Engineer: The target is the sulfurtransferase complex subunit TusB from Marinobacter: MTSLHTLHILNKTPGHPRSAACMEALRPGDALLLTENAVLALATSGCRGINIPVYALMPDVKARGLEQNAGEAALVSYPDMVDLTARAQHIISW

The starting nanobody, numbered sequentially, is: QVQLQESGGGLVQAGGSLRLSCTASGRTGNLLGMGWFRQAPGKEREFVATVRYLPRGTDYADSVKGRFTISRDNAKNTVYLQMNSLKPEDTAVYYCAAITYASYGDEEKYKYWGQGTQVTVSS

Analyst: All structures and binding effects here are computed predictions, not measurements.

Engineer: What happens with G29S/A102P in the nanobody?

Analyst: It is a far poorer predicted binder, with no reliable pose, so the starting design remains the reference. The backbone of G29 in CDR1 hydrogen-bonds to target Y55, and A102 in CDR3 pairs backbone to backbone with target L75. Proline lacks an amide hydrogen and may disrupt that pairing, though serine could also contribute.

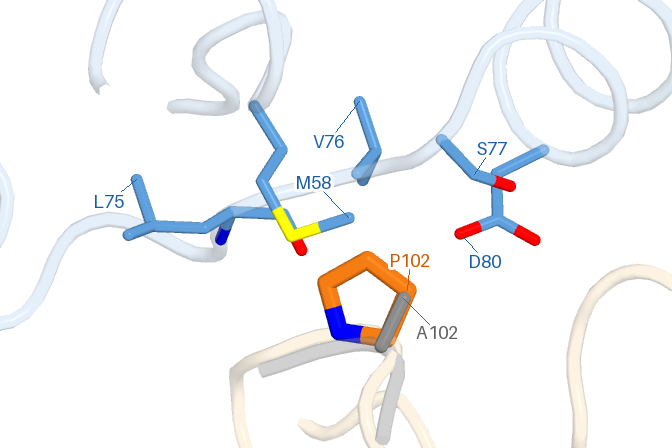
A102P is overlaid on the reference pose, with the old side chain gray, the new one orange and target residues, including L75 and V76, blue. Throughout, dashed lines are the polar contacts of just the one model drawn; the text follows the consensus of the predictions, so the two can differ.

Engineer: What about G29A/Y112T?

Analyst: The calculation strongly disfavors it and cannot place the binder with confidence. Threonine may be too short to replace the hydrogen bond from CDR3's Y112 to target E72, but its effect cannot be separated from the methyl added at 29.

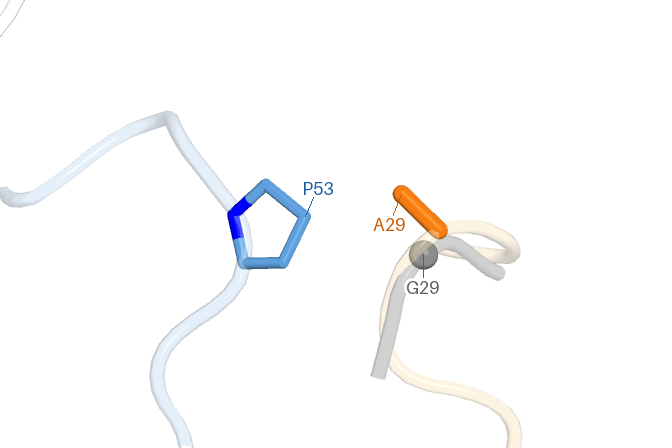
G29A is overlaid on the reference pose beside target P53.

Engineer: And G29F/Y53L?

Analyst: That is expected to enhance affinity greatly, and it becomes the reference. F29 trades the backbone bond to target Y55 for packing against the target loop N51, I52 and P53, while L53 in CDR2 keeps the backbone bond to target R87. Binder R27 lets go of target I52 but gains a hydrogen bond to N51 and a salt bridge with E72. Binder L54 loses its contact with target R87, and Y112 its bond to target E72. The new CDR1 contacts plausibly outweigh these losses, although neither mutation is tested alone.

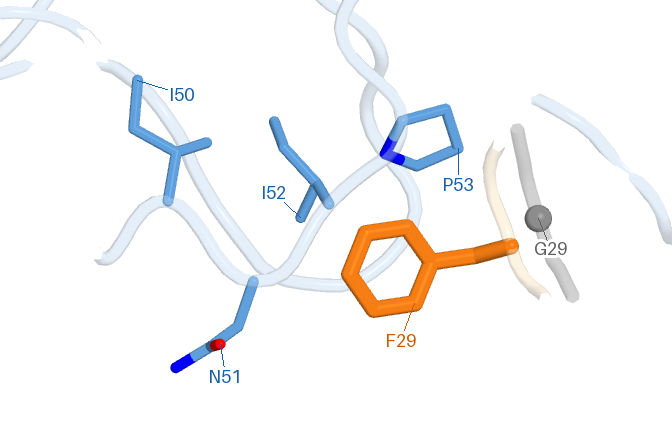
G29F is shown with target I50, N51, I52 and P53.

Engineer: How does R27Y/Y101L compare with that?

Analyst: It underperforms badly in silico, with no dependable pose. Tyrosine cannot reproduce R27's salt bridge to target E72. In CDR3, Y101 rests against target M58, E67 and L75 and hydrogen-bonds to K62 and E67, and leucine has no hydroxyl for such bonds. Either loss could matter.

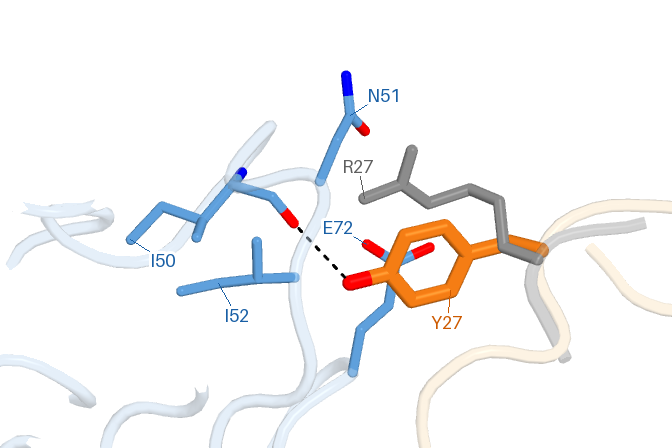
R27Y is shown with target I50, N51, I52 and E72.

Engineer: What does R56K/K111G do?

Analyst: It is expected to reduce affinity sharply, and the pose is uncertain. Lysine at 56 in CDR2 keeps a positive charge where arginine sits near target R87, so any repulsion probably remains. Glycine removes the side chain of K111, a CDR3 residue bonded to the target's G71 backbone, and may also loosen the loop.

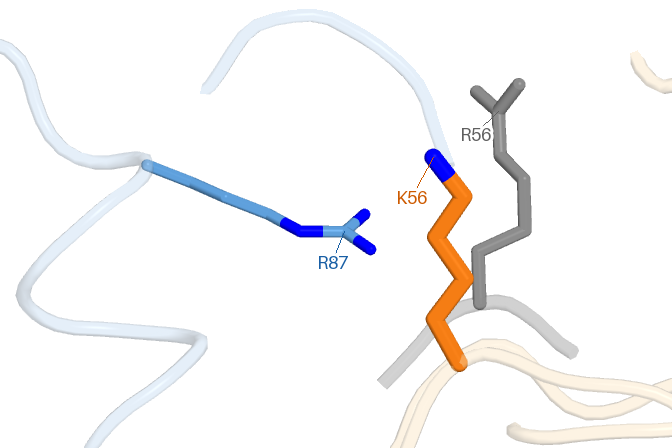
R56K is superposed on the reference pose near target R87.

Engineer: How about Y101H/Y112E?

Analyst: A much weaker binder is expected, with no convincing placement. Histidine is shorter than tyrosine and may not reach target K62 and E67. Binder Y112 has no steady contact in this reference, though glutamate there might repel target E72.

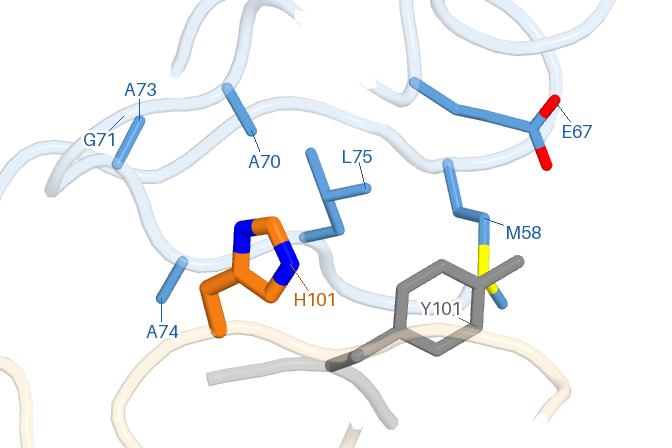
Y101H is shown with target M58, E67 and L75.

Engineer: And the trial with R27N/A102L?

Analyst: It is heavily disfavored by the calculation, which settles on no clear pose. Asparagine lacks the charge and reach that R27 offers target E72. A102 lies against target V76 while pairing with the L75 backbone, and leucine may crowd that close approach.

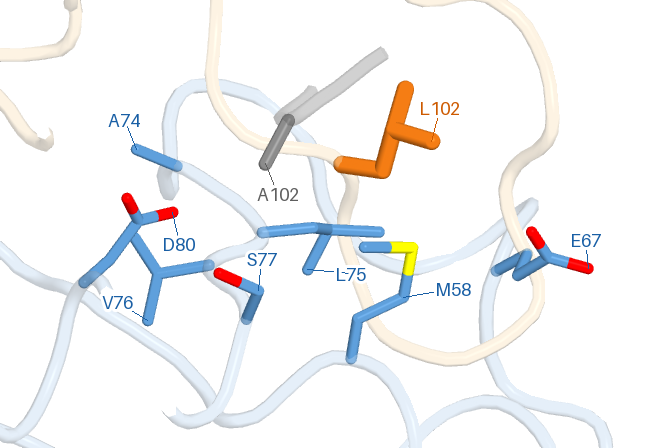
A102L is laid onto the reference pose beside target L75, V76 and S77.

Engineer: What comes of F29Y/L53M?

Analyst: It is a poorer predicted binder, so F29 and L53 stay. Y29 still lies against target N51, I52 and P53, and M53 keeps the backbone bond to target R87. The contacts do not explain the decline.

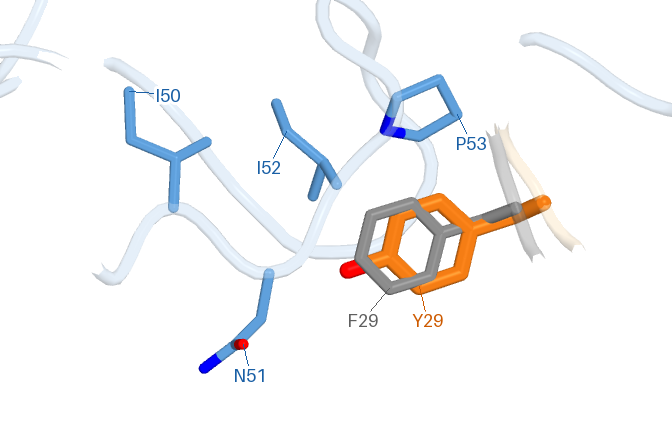
F29Y is shown with target N51, I52 and P53.

Engineer: And F29L/L54F?

Analyst: That underperforms by a wide margin in silico. L29 touches target N51 and I52 but no longer P53. In CDR2, F54 keeps leucine's contacts with the target helix at D80, D83 and L84, but exchanges Y55 for R87, and binder P55 loses target D83. Reduced coverage of the loop or a shifted CDR2 could be responsible.

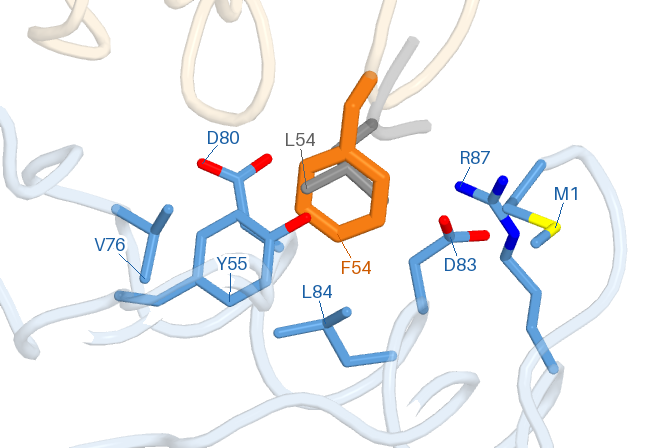
L54F is shown among target Y55, D80, D83, L84 and R87.

Engineer: Where does L53F/T100I land?

Analyst: It is expected to be a far weaker binder, and its pose is unresolved. Both original residues bond through their backbones, L53 to target R87 and CDR3's T100 to target L75, with T100 also touching target A74. The replacements could in principle keep those bonds, so the cause is unclear.

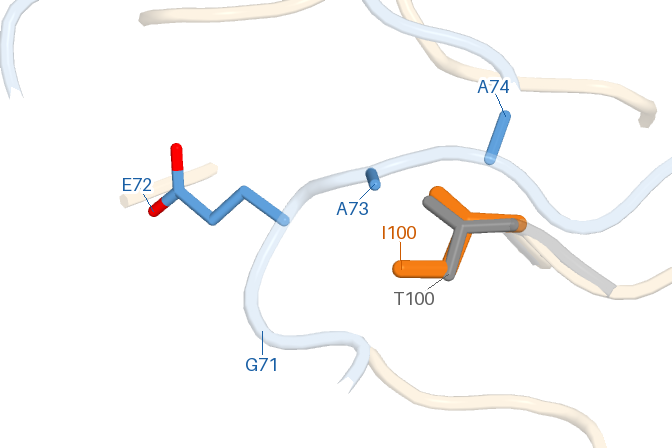
T100I is shown with target G71, E72, A73 and A74.

Engineer: What is the result for R27H/L54V?

Analyst: The pair is expected to reduce affinity substantially. H27 still touches and hydrogen-bonds to target E72, but loses the salt bridge and the bonds to target I50 and N51. The shorter valine keeps target D80 and L84 while giving up Y55 and D83. Both positions seem to need more reach.

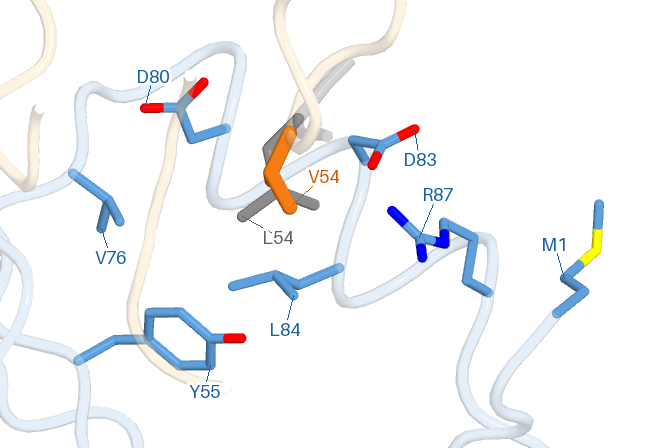
L54V is shown among target Y55, D80, D83 and L84.

Engineer: How does N30L/L54D fare?

Analyst: The calculation strongly disfavors it and gives no trustworthy pose. N30 in CDR1 hydrogen-bonds to the target backbone at V54 and E72, which a leucine side chain cannot do. Aspartate at binder 54 would put a negative charge beside target D80 and D83, probably replacing hydrophobic packing with repulsion.

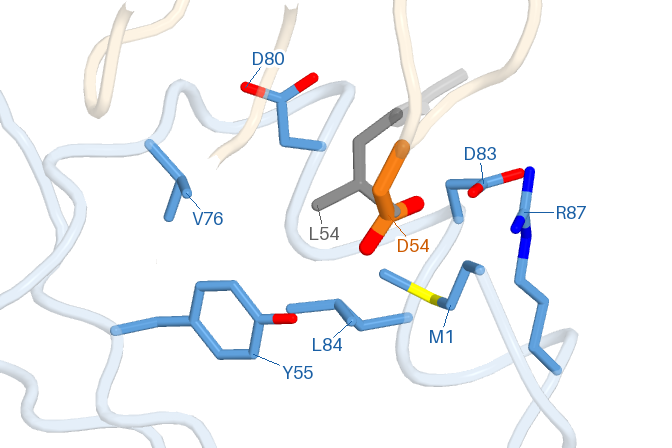
L54D is overlaid on the reference pose near target D80, D83 and L84.

Engineer: What about P55L/T100W?

Analyst: Predicted affinity is about the same, and the reference is kept. L55 in CDR2 adds target P79 and D80 to proline's contact with D83. W100 preserves the contact with target A74 and the backbone bond to L75, so bulk alone seems acceptable there. Elsewhere, binder N30 gains packing on target Y55 and A74, while binder R27 loses target N51 and binder L54 loses target Y55. The gains and losses may cancel.

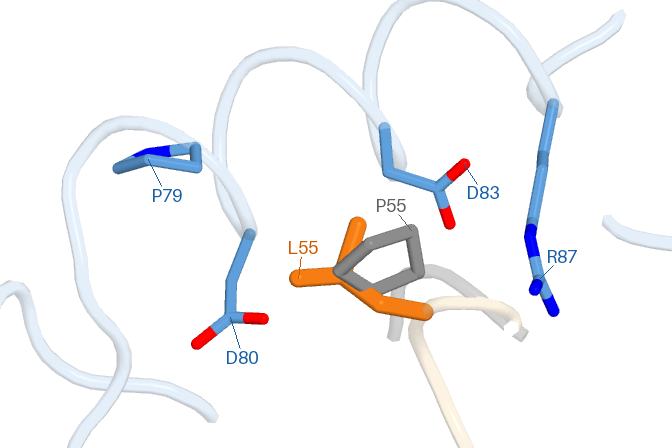
P55L is shown with target P79, D80, D83 and R87.

Engineer: And R27Q/L32R?

Analyst: This is a much poorer predicted binder that cannot be placed reliably. Glutamine gives up R27's charge pairing with target E72. L32 in CDR1 sits on target Y55, A74 and V76, a largely hydrophobic strand surface where burying an arginine is likely to be costly.

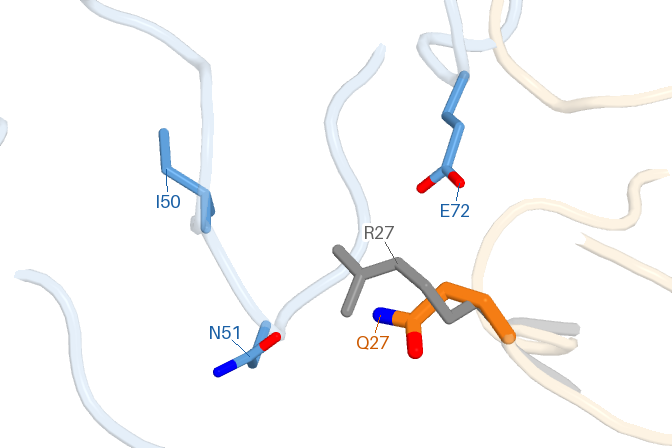
R27Q is superposed on the reference pose beside target I50, N51 and E72.

Engineer: What does L32I/P55A do?

Analyst: It outperforms the reference in silico and takes its place. I32 stays on target Y55 and V76 but leaves A74, and A55 keeps the contact with target D83. Binder Y104 gains a hydrogen bond to target D80, while binder R27, L53 and L54 lose contacts with target I50, R87 and D83, respectively. Replacing proline may let CDR2 settle differently, or isoleucine may fit the strands better, but the contacts give no clear answer.

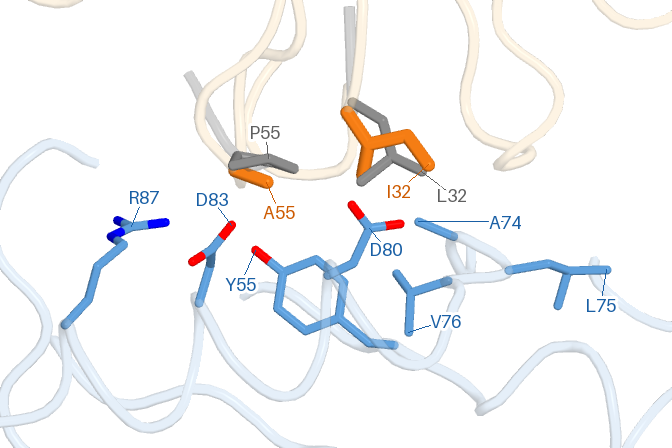
L32I/P55A is shown with target Y55, A74, V76, D80 and D83.

Engineer: How about F29R/L53F?

Analyst: It is favored by the calculation and becomes the reference. R29 keeps the packing on target N51, I52 and P53 and adds a hydrogen bond to the I50 backbone. Arginine's long aliphatic stem and polar tip may suit this loop. F53 only grazes target D83 and R87, where L53 had no steady contact, and binder A55 shifts from target D83 to P79 and D80, bonding to D80 through its backbone. L53F also appeared in the disfavored pair with T100I, so that result may reflect the isoleucine or the different background.

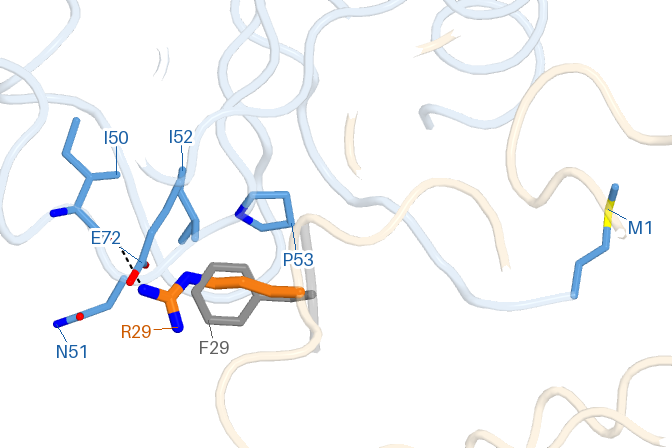
F29R is shown with target I50, N51, I52 and P53.

Engineer: And L54R/Y101L?

Analyst: A far weaker binder is expected, with no credible pose, so the reference stands. L54 nestles among target Y55, V76, D80 and L84, a mostly hydrophobic site that may suit arginine poorly despite the aspartate. Y101L removes the ring lying on target M58 and L75 and the hydroxyl available to E67.

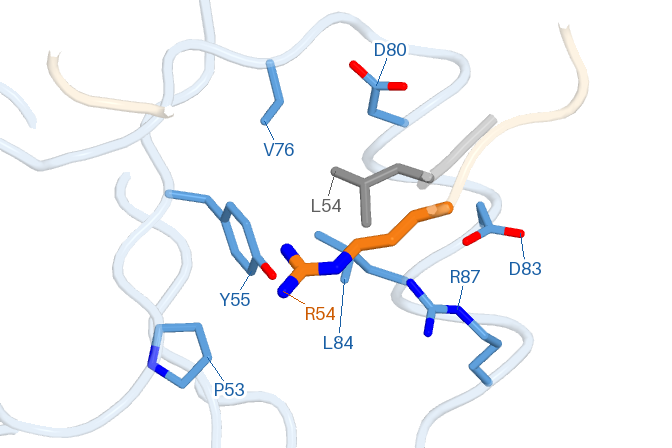
L54R is laid onto the reference pose among target Y55, V76, D80 and L84.

Engineer: Which design is best overall?

Analyst: The one carrying G29R/L32I/Y53F/P55A, a far better predicted binder than the start, with a confidently modelled interface: QVQLQESGGGLVQAGGSLRLSCTASGRTRNLIGMGWFRQAPGKEREFVATVRFLARGTDYADSVKGRFTISRDNAKNTVYLQMNSLKPEDTAVYYCAAITYASYGDEEKYKYWGQGTQVTVSS

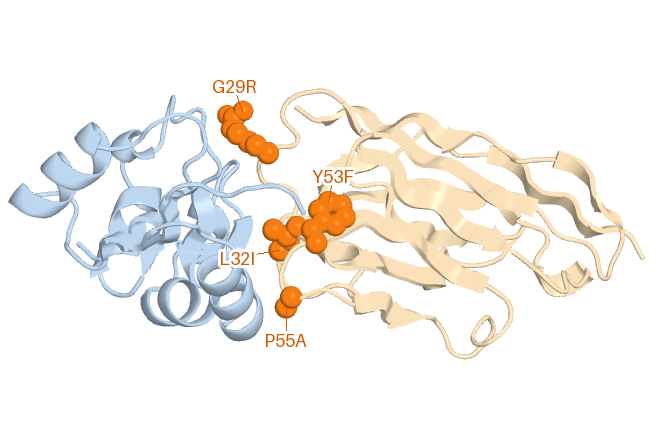
The final complex has the target in pale blue and the binder in pale orange, with side chains that differ from the start as orange spheres.

Engineer: What does this target want from a binder?

Analyst: Mutations came in pairs, so preferences at single positions are inferences. In CDR1, the predictions favor arginine at 27 for target E72, a large side chain at 29, arginine or phenylalanine, across the target's N51 to P53 loop, asparagine at 30 for bonds to the target backbone, and an aliphatic residue at 32 on target Y55 and V76.

In CDR2, they favor leucine at 54, between the target's strands and helix, and accept alanine at 55. In CDR3, they favor keeping the backbones of 100 and 102 paired with target L75, with alanine at 102, tyrosine at 101 against target M58 and E67, and lysine at 111 for the target's G71 backbone.

The disfavored designs suggest avoiding replacement of binder R27, N30 or Y101, charge at 32 or 54, a smaller or bulkier residue at 54, and proline or leucine at 102.